# Side-chain replacements in a nanobody against HypA

The target was the bacterial hydrogenase maturation factor HypA.

Target sequence: MHELYIAQSIISSVKKSLPNNVTADQVTHVRVEAGQLDAVVDETLIFLFDAIKAESGLSAATLTVEIIPVRCRCKACAHEFTLDLPIFLCPQCGSGDVDLLQGRGIRLTGIKADVEED

Starting nanobody, numbered sequentially rather than by an antibody scheme: QVQLVESGGGSVQAGGSLRLSCAASGYTSSIFRMAWFRQAPGKGDERVAVIFTATGRTNYADSVKGRFTISQDNAKNTVYLQMNSLKPEDTALYYCASKTPDKWGDTTRNWGQGTQVTVSS

Computed backbone of the complex, before any changes:
């Protein structure tokens, strides 16, 4: 399942990102950005993260996912536009020669941990 | 909302033992961790023990290491503090605290009212 592989990758990235003085069970929140083009169902990703997180010690962590919309720039007329569907045509001039400015990729954008008592 | 009720305090002679209990109720999500604090006369609060409820990982203040043990009974939603080899300097109001994160990772702490422990020489 696509979202399962993404959830496993997020967990791996979180564990690699923790400072030596932070253990996984201190993590309370993980923030991820997912591009619109990655076709992630955010509710499914969050469900799968919650289902597998304890095995990696992230029992207290809640995942939030922000879907990043596609933005493009036409190379022919410089028009910037967004897309509802992945049809890469400029709505102003009809050119298919466009640059993707954002809307692809899965990024770990934040980790919150509560270390005050340790 | 979480309510925490301590019990098990009392007076003992130095070298004695006591077991404190902290019963948690009113929660709607998993408690992230539980801790025991104490406040001795004329001193600030000291965290003496903590348990991460999902993993069972514990930490202790140096002043109580080897003498106090924090444990949990998830079936009863209760956390214990076994206090052995008690010293007069352990005399304090002992109270438990919980932390519970929300979905954004912000934690809310809840406090019990405390139970008095008095250790005579």
């Amino acid at each position: 399942m696509h979202e399962l592989y993404i959830a496993q990758s997020i967990i791996s990235s979180v564990k690699k990102s923790l400072p030596n003085n932070v253990t996984a069970d201190q993590v309370t929140h993980v923030r991820v950005e997912a591009g619109q083009l990655d076709a992630v169902v955010d509710e499914t990703l969050i469900f799968l993260f919650d289902a597998i997180k304890a095995e990696s010690g992230l029992s207290a962590a809640t995942l939030t996912v922000e879907i990043i919309p596609v933005r493009c720039r036409c190379k022919a007329c410089a028009h910037e536009f967004t897309l509802d569907l992945p049809i890469f045509l400029c709505p102003q001039c009809g050119s298919g020669d466009v640059d993707l400015l954002q809307g692809r990729g899965i990024r770990l954008t934040g980790i919150k941990a509560d270390v005050e008592e340790d | 909302q979480v309510q925490l009720v301590e019990s098990g305090g009392g007076s003992v002679q130095a070298g004695g033992s006591l077991r404190l209990s902290c019963a948690a109720s009113g929660y709607t999500s998993s408690i992230f961790r539980m801790a025991w604090f104490r406040q001795a006369p004329g001193k600030g609060d000291e965290r003496v023990a903590v348990i991460f409820t999902a993993t069972g990982r514990t930490n202790y203040a140096d002043s109580v290491k080897g003498r106090f043990t924090i444990s949990q009974d998830n079936a009863k939603n209760t956390v214990y503090l076994q206090m052995n080899s008690l010293k007069p300097e352990d005399t304090a109001l002992y109270y438990c605290a919980s932390k519970t994160p929300d979905k954004w990772g912000d934690t809310t702490r809840n406090w019990g009212q405390g139970t008095q422990v008095t250790v005579s020489s």

Every structure and binding effect described here was predicted by computation, not measured.

## 1. Positions 52, 57 and 107

The first design combined F to W at position 52, R to G at position 57 and T to I at position 107. Its predicted affinity came out far behind that of the template, the best design so far and here the starting nanobody.

Binder F52 had rested against target D25 and Q26, R57 had hydrogen-bonded to target T23 and formed a salt bridge with D25, and T107 had hydrogen-bonded to target D114. Glycine and isoleucine could not supply those polar interactions, but the design had no reliable pose and no single replacement could be blamed. None was kept.

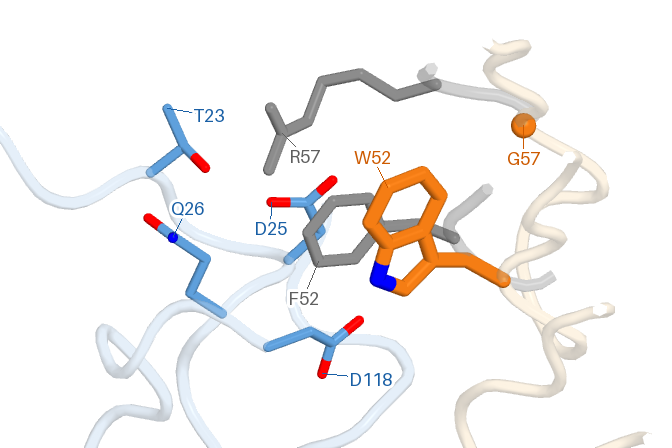
R to G at position 57 and F to W at position 52 near target T23, D25, Q26 and D118, with old side chains gray, new ones orange and target residues blue. Here and below, any dashes link polar atoms that lie close in one sampled model; a bond that most other predictions lack is treated as absent in the text.

## 2. Position 54

Evaluating A to G at position 54, in CDR2, suggested better predicted binding. Both residues only grazed target S59, and binder F32 lost its packing against target Q26, so the contacts did not explain the gain. Glycine may have let the loop adopt a more comfortable backbone shape. This design became the template.

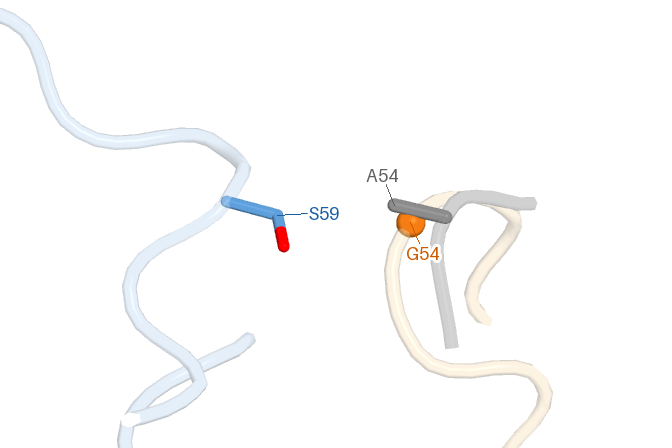
A to G at position 54, beside target S59.

## 3. Position 105

With G to S at position 105 applied, modelled binding was greatly reduced. This CDR3 glycine had made a backbone hydrogen bond to T28 in a target strand, whereas the serine design could not be placed with confidence. A side chain here may have obstructed the close approach of the backbone. Glycine stayed.

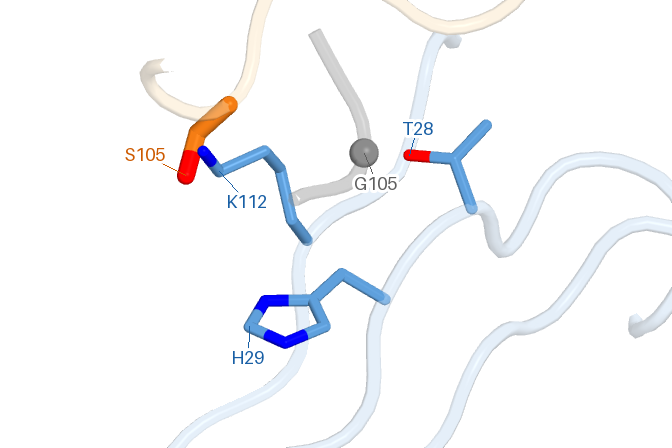
G to S at position 105, laid onto the template's pose near target T28, H29 and K112.

## 4. Position 57

R to Y at position 57, in CDR2, was predicted to give a much worse binder. Arginine had packed against and hydrogen-bonded to target T23 while pairing with the acidic D25. No dependable pose emerged with tyrosine, which lacked the positive charge that probably suited this loop. The template was unchanged.

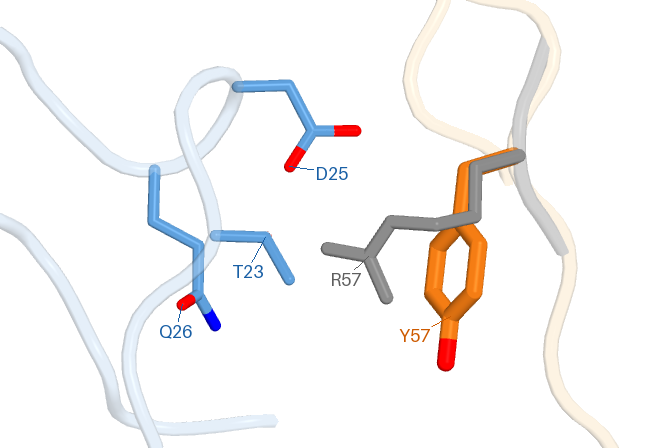
R to Y at position 57, laid onto the template's pose near target T23, D25 and Q26.

## 5. Position 28

The computed affinity for T to I at position 28 of the binder came out about even with the template's. Neither residue at this CDR1 site kept a steady contact with the target, which probably explained the indifference to polarity. The replacement was not carried forward.

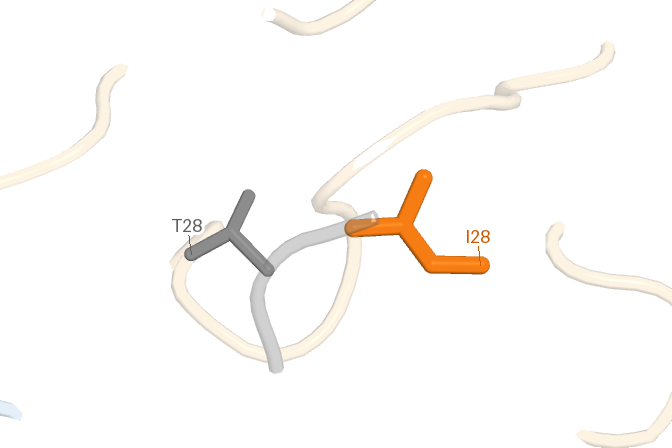
T to I at binder position 28, with the old binder laid onto the new pose and no target residue near enough to draw.

## 6. Position 99

The calculation for K to H at position 99, in CDR3, suggested poorer binding. Lysine had lain against target D114 and formed a salt bridge with it, while histidine hardly reached it. A shorter, mostly uncharged side chain was presumably a poor partner for that carboxylate, and K99 was retained.

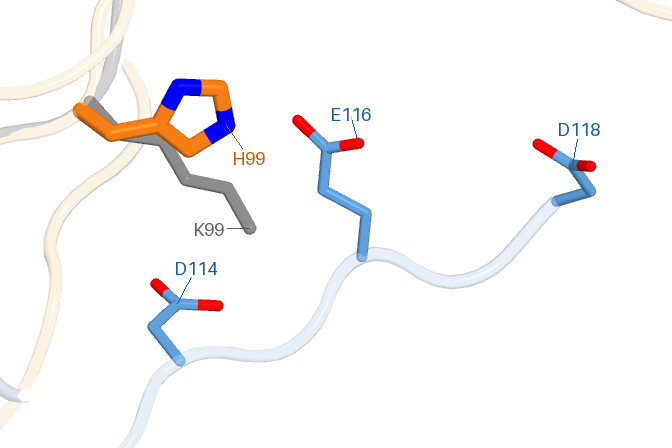
K to H at position 99, near target D114, E116 and D118.

## 7. Position 104

With W to H at position 104, in CDR3, predicted binding was roughly maintained. Tryptophan had made backbone hydrogen bonds to target H29 and K112 and leaned on T64. Histidine kept only the bond to K112, so the large ring appeared dispensable. The template stayed as it was.

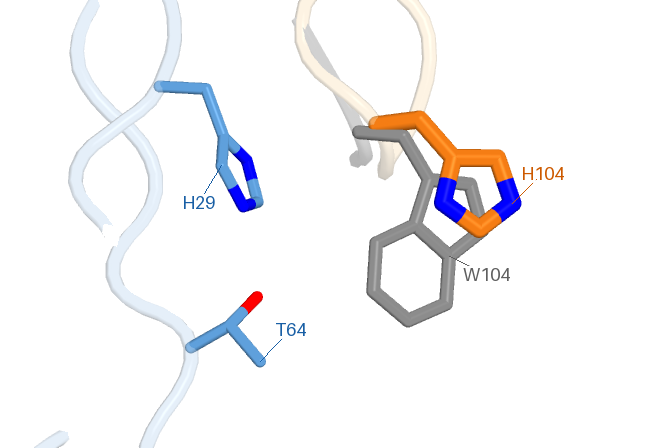
W to H at position 104, near target H29 and T64.

## 8. Position 54

G to Q at position 54 gave what was expected to be a worse binder. Glutamine packed against target S59, which glycine had merely brushed, so added contact did not mean improvement. The loss of glycine's backbone freedom may have outweighed it. G54 remained.

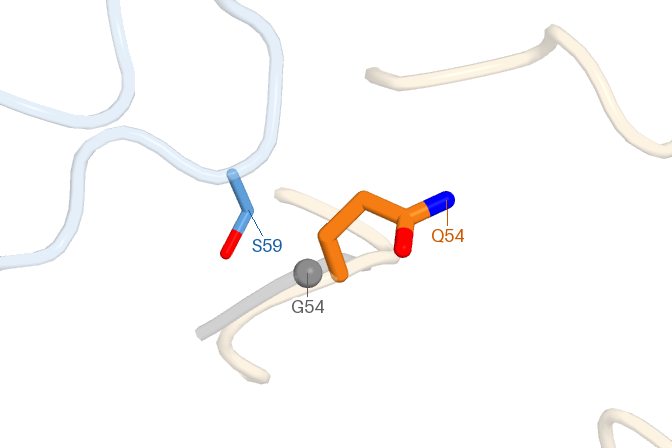
G to Q at position 54, beside target S59.

## 9. Position 103

The predicted affinity for K to P at position 103, in CDR3, fell far behind the template's. Lysine had made only glancing contact with target H29, T62 and T64, too little to explain why the proline design lacked a trustworthy pose. Proline's rigid backbone may have suited the loop poorly in this particular sequence. The design was set aside.

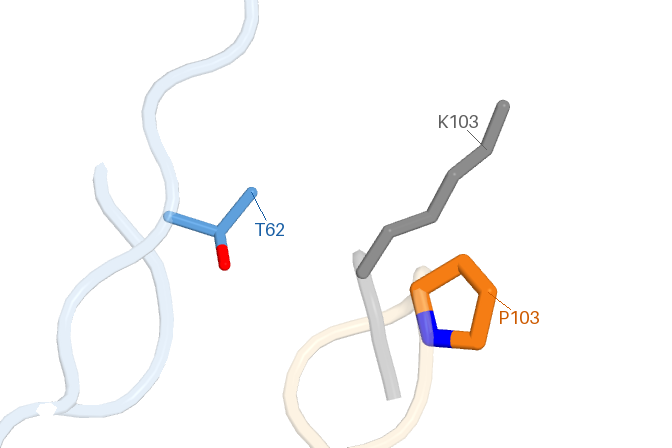
K to P at position 103, near target T62.

## 10. Positions 52, 103 and 104

Modelling F to Y at position 52, K to P at position 103 and W to D at position 104 together suggested better binding. Y52 kept the ring's packing against target D25 and Q26, extended it to E116, and added hydrogen bonds to Q26 and E116. P103 lightly touched target H29 and T62. D104 retained the backbone bond to target K112 but not tryptophan's contacts with H29 and T64, and binder K99 stopped packing against target D114.

All three replacements entered the template. The proline that had been so costly alone was accommodated here, a sign that its effect depended on the accompanying residues.

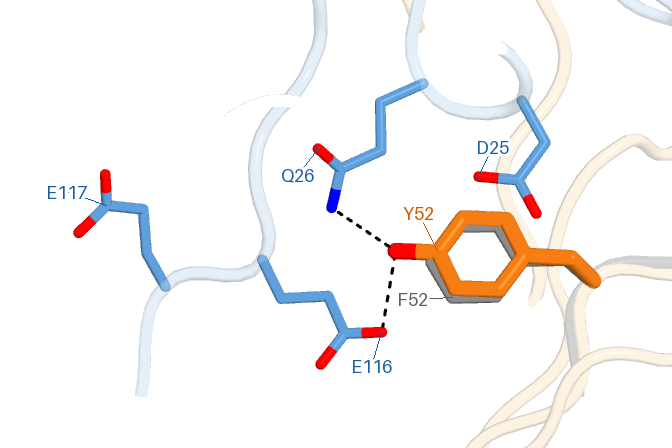
F to Y at position 52, among target D25, Q26, E116 and E117.

## 11. Position 52

With Y to F at position 52 applied, computed binding was reduced. Phenylalanine still sat against target D25 and Q26, but the hydrogen bonds to Q26 and E116 and the packing on E116 disappeared. Binder K99 regained its packing against target D114 without making up the difference. This reversal isolated the tyrosine hydroxyl, which probably helped by linking separate stretches of the target chain. Y52 stayed.

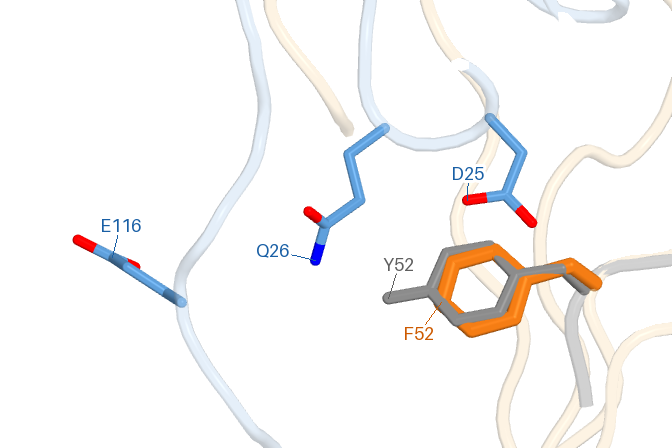
Y to F at position 52, near target D25, Q26 and E116.

## 12. Position 33

R to H at position 33, in CDR1, was predicted to make a far worse binder. Arginine had held target D114 through both a salt bridge and a hydrogen bond to its backbone, while lying against E116. The histidine design found no convincing placement, plausibly for want of arginine's reach and charge. R33 was kept.

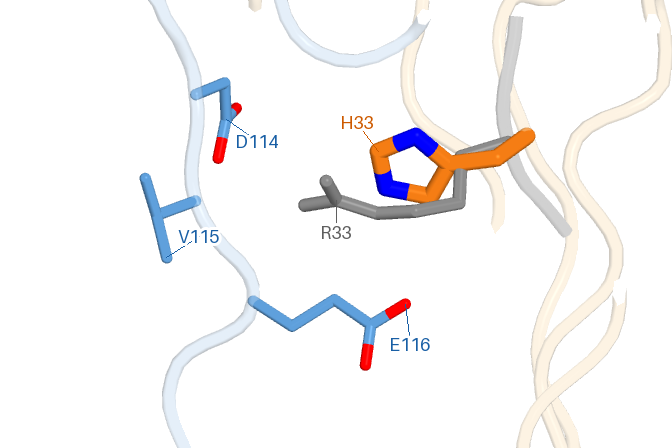
R to H at position 33, laid onto the template's pose near target D114, V115 and E116.

## 13. Position 54

The modelled affinity for G to V at position 54 came out far behind the template's. Glycine had only skimmed target S59, and valine yielded no reliable pose. Since alanine and glutamine had also trailed glycine, the loop probably favored a small, flexible residue, with valine's branching near the backbone especially awkward. The template kept glycine.

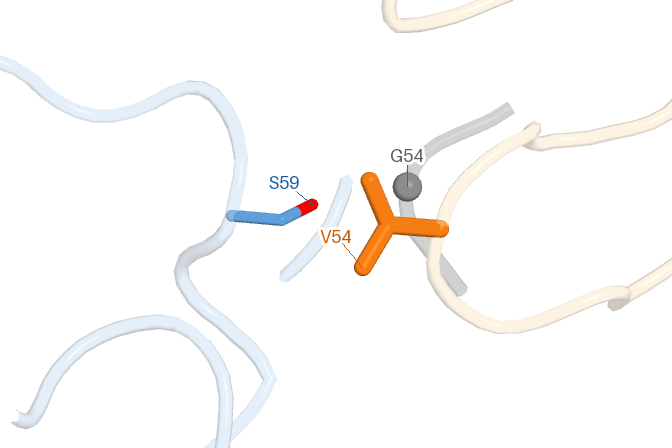
G to V at position 54, beside target S59.

## 14. Position 101

Evaluating P to V at position 101, in CDR3, pointed to better predicted binding. Both residues packed against target T28, so that contact alone did not account for the difference. Valine may have fitted the threonine more closely or relieved a constraint imposed by the proline ring. V101 joined the template.

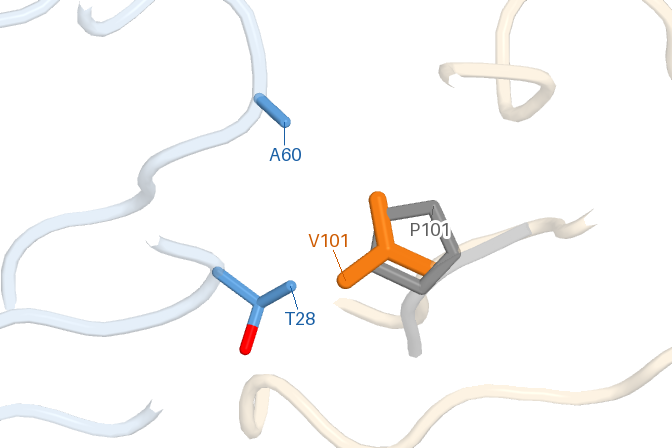
P to V at position 101, near target T28 and A60.

## 15. Positions 29, 32 and 101

With S to P at position 29, F to H at position 32 and V to P at position 101, expected binding was sharply reduced. Binder position 29 had no lasting target contact either way, and position 101 still met target T28. In CDR1, F32 had covered target T28, A60 and D114, whereas H32 packed against Q26 and A60 and hydrogen-bonded to the D25 backbone. Framework R47 also lost its bond to the backbone of target E117.

A polar ring may have suited this patch less well, but the design also undid the favorable valine, so the causes could not be separated. Nothing was carried forward.

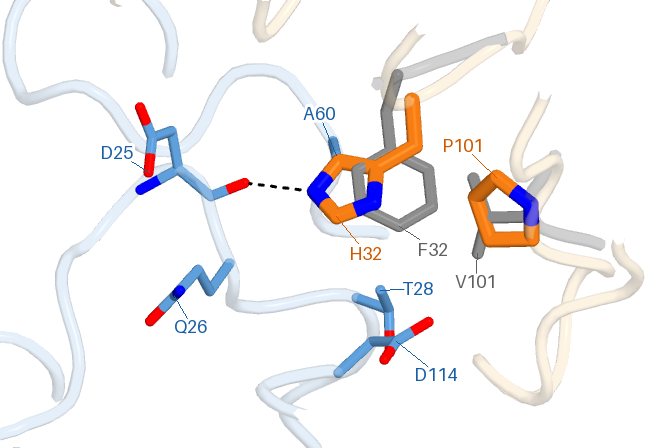
F to H at position 32 and V to P at position 101, near target D25, Q26, T28, A60 and D114.

## 16. Position 105

G to A at position 105 was computed to give a much worse binder. The backbone hydrogen bond moved from target T28 to H29, and the pose shifted. Binder R33 and R47 lost their bonds to the target backbone at D114 and E117, respectively, and binder T55 came away from target G57. A single methyl group apparently disturbed distant parts of the interface. It was not kept.

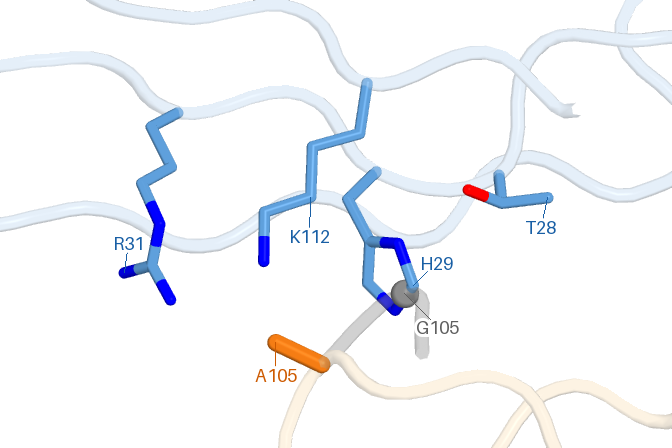
G to A at position 105, near target T28, H29, R31 and K112.

## 17. Positions 29, 101 and 104

This design combined S to P at position 29, V to P at position 101 and D to W at position 104, and its predicted affinity came out far behind the template's. Binder position 29 again made no steady contact. P101 only grazed target T28, H29 and A60, and W104 had no stable contact where D104 had made backbone bonds to target H29 and K112.

Binder P103 lost its backbone bonds to target H29 and T62, and T55 left target G57. New backbone bonds joined binder D102 to target H29 and binder G105 to target K112, suggesting that CDR3 had rearranged along the strands. No replacement could be singled out, and the template stood.

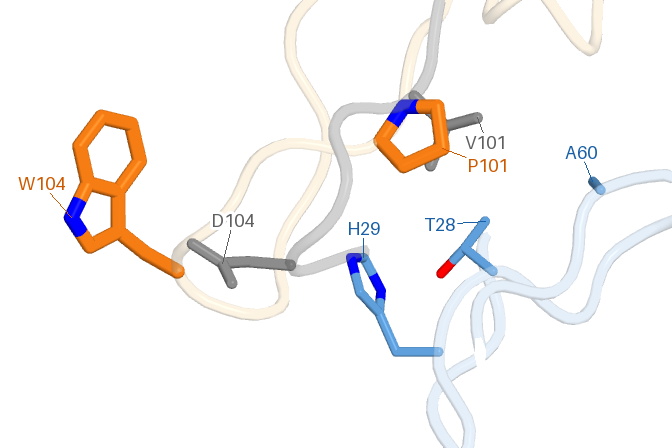
V to P at position 101 and D to W at position 104, near target T28, H29 and A60.

## 18. Position 105

The calculation for G to T at position 105 suggested much poorer binding. Threonine traded glycine's backbone bond to target T28 for a backbone bond and packing at H29, which binder D106 also bonded through its backbone. Meanwhile, binder P103 lost its bonds to target H29 and T62, and T55 lost target G57. The new contacts seemed to displace a better arrangement, so glycine remained.

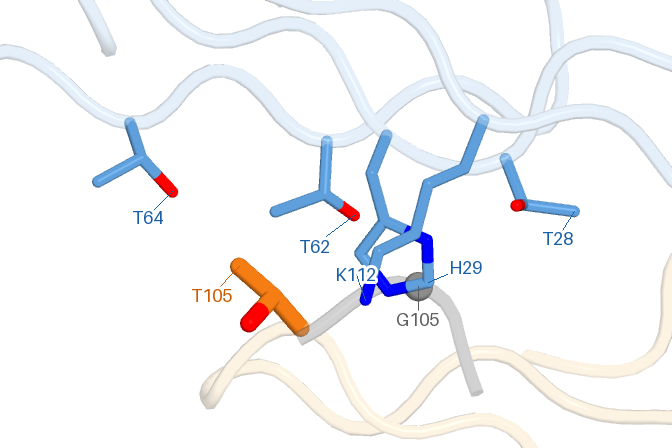
G to T at position 105, near target T28, H29, T62, T64 and K112.

## 19. Position 105

With G to N at position 105 applied, predicted binding was greatly reduced. Asparagine lay against target H29 and made backbone bonds to H29 and K112 instead of T28. Binder P103 lost its bonds to target H29 and T62, and D104 its bond to target K112. As with serine, alanine and threonine, having a side chain at all appeared to be the difficulty. The template was unchanged.

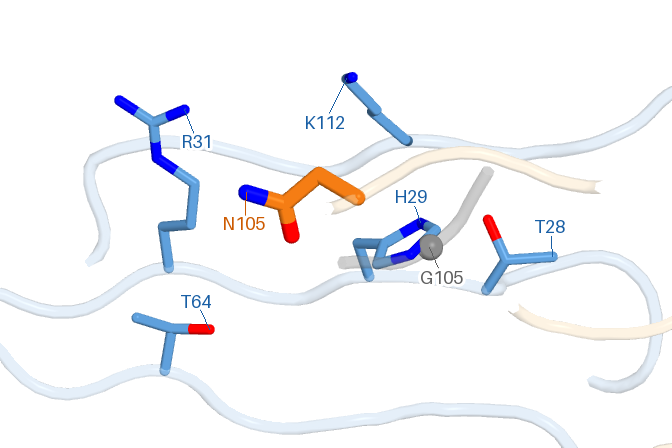
G to N at position 105, near target T28, H29, R31, T64 and K112.

## What the predictions favored against HypA

The best overall was design 14, predicted to bind far better than the start, with moderate confidence in its modelled interface. It carried F to Y at position 52, A to G at position 54, P to V at position 101, K to P at position 103 and W to D at position 104.

Final sequence: QVQLVESGGGSVQAGGSLRLSCAASGYTSSIFRMAWFRQAPGKGDERVAVIYTGTGRTNYADSVKGRFTISQDNAKNTVYLQMNSLKPEDTALYYCASKTVDPDGDTTRNWGQGTQVTVSS

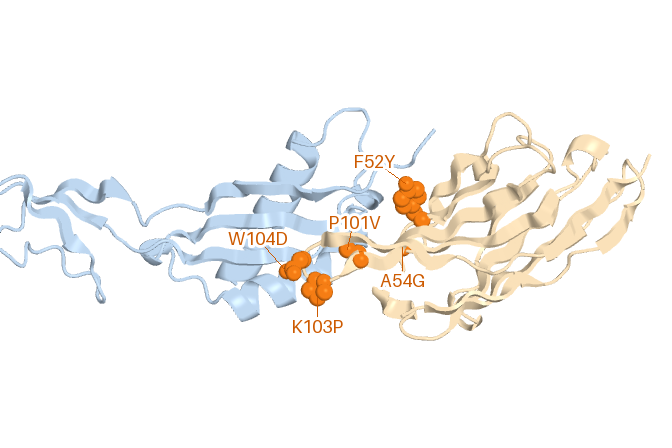
The whole final complex, with the target pale blue, the binder pale orange and side chains that differ from the start as orange spheres.

The predictions favored long, positively charged side chains facing the target's acidic residues: binder R33 and K99 at D114, R57 at D25, and the untested R47 at E116 and D118. Position 52 did best with tyrosine, whose ring packed against target D25 and Q26 while its hydroxyl reached Q26 and E116. Binder F32, V101 and T107 supplied packing around target T28, with valine preferred to proline at 101.

Along the target strands, backbone geometry appeared to matter most. Binder positions 103 to 105 made backbone hydrogen bonds to target T28, H29, T62 and K112, and binder D106 paired with K112. P103 and D104 were supported only as part of a combination. The predictions argued against introducing that proline alone, against exchanging the basic residues at 33, 57 or 99 for largely neutral rings, and against every side chain tried in place of glycine at positions 54 and 105.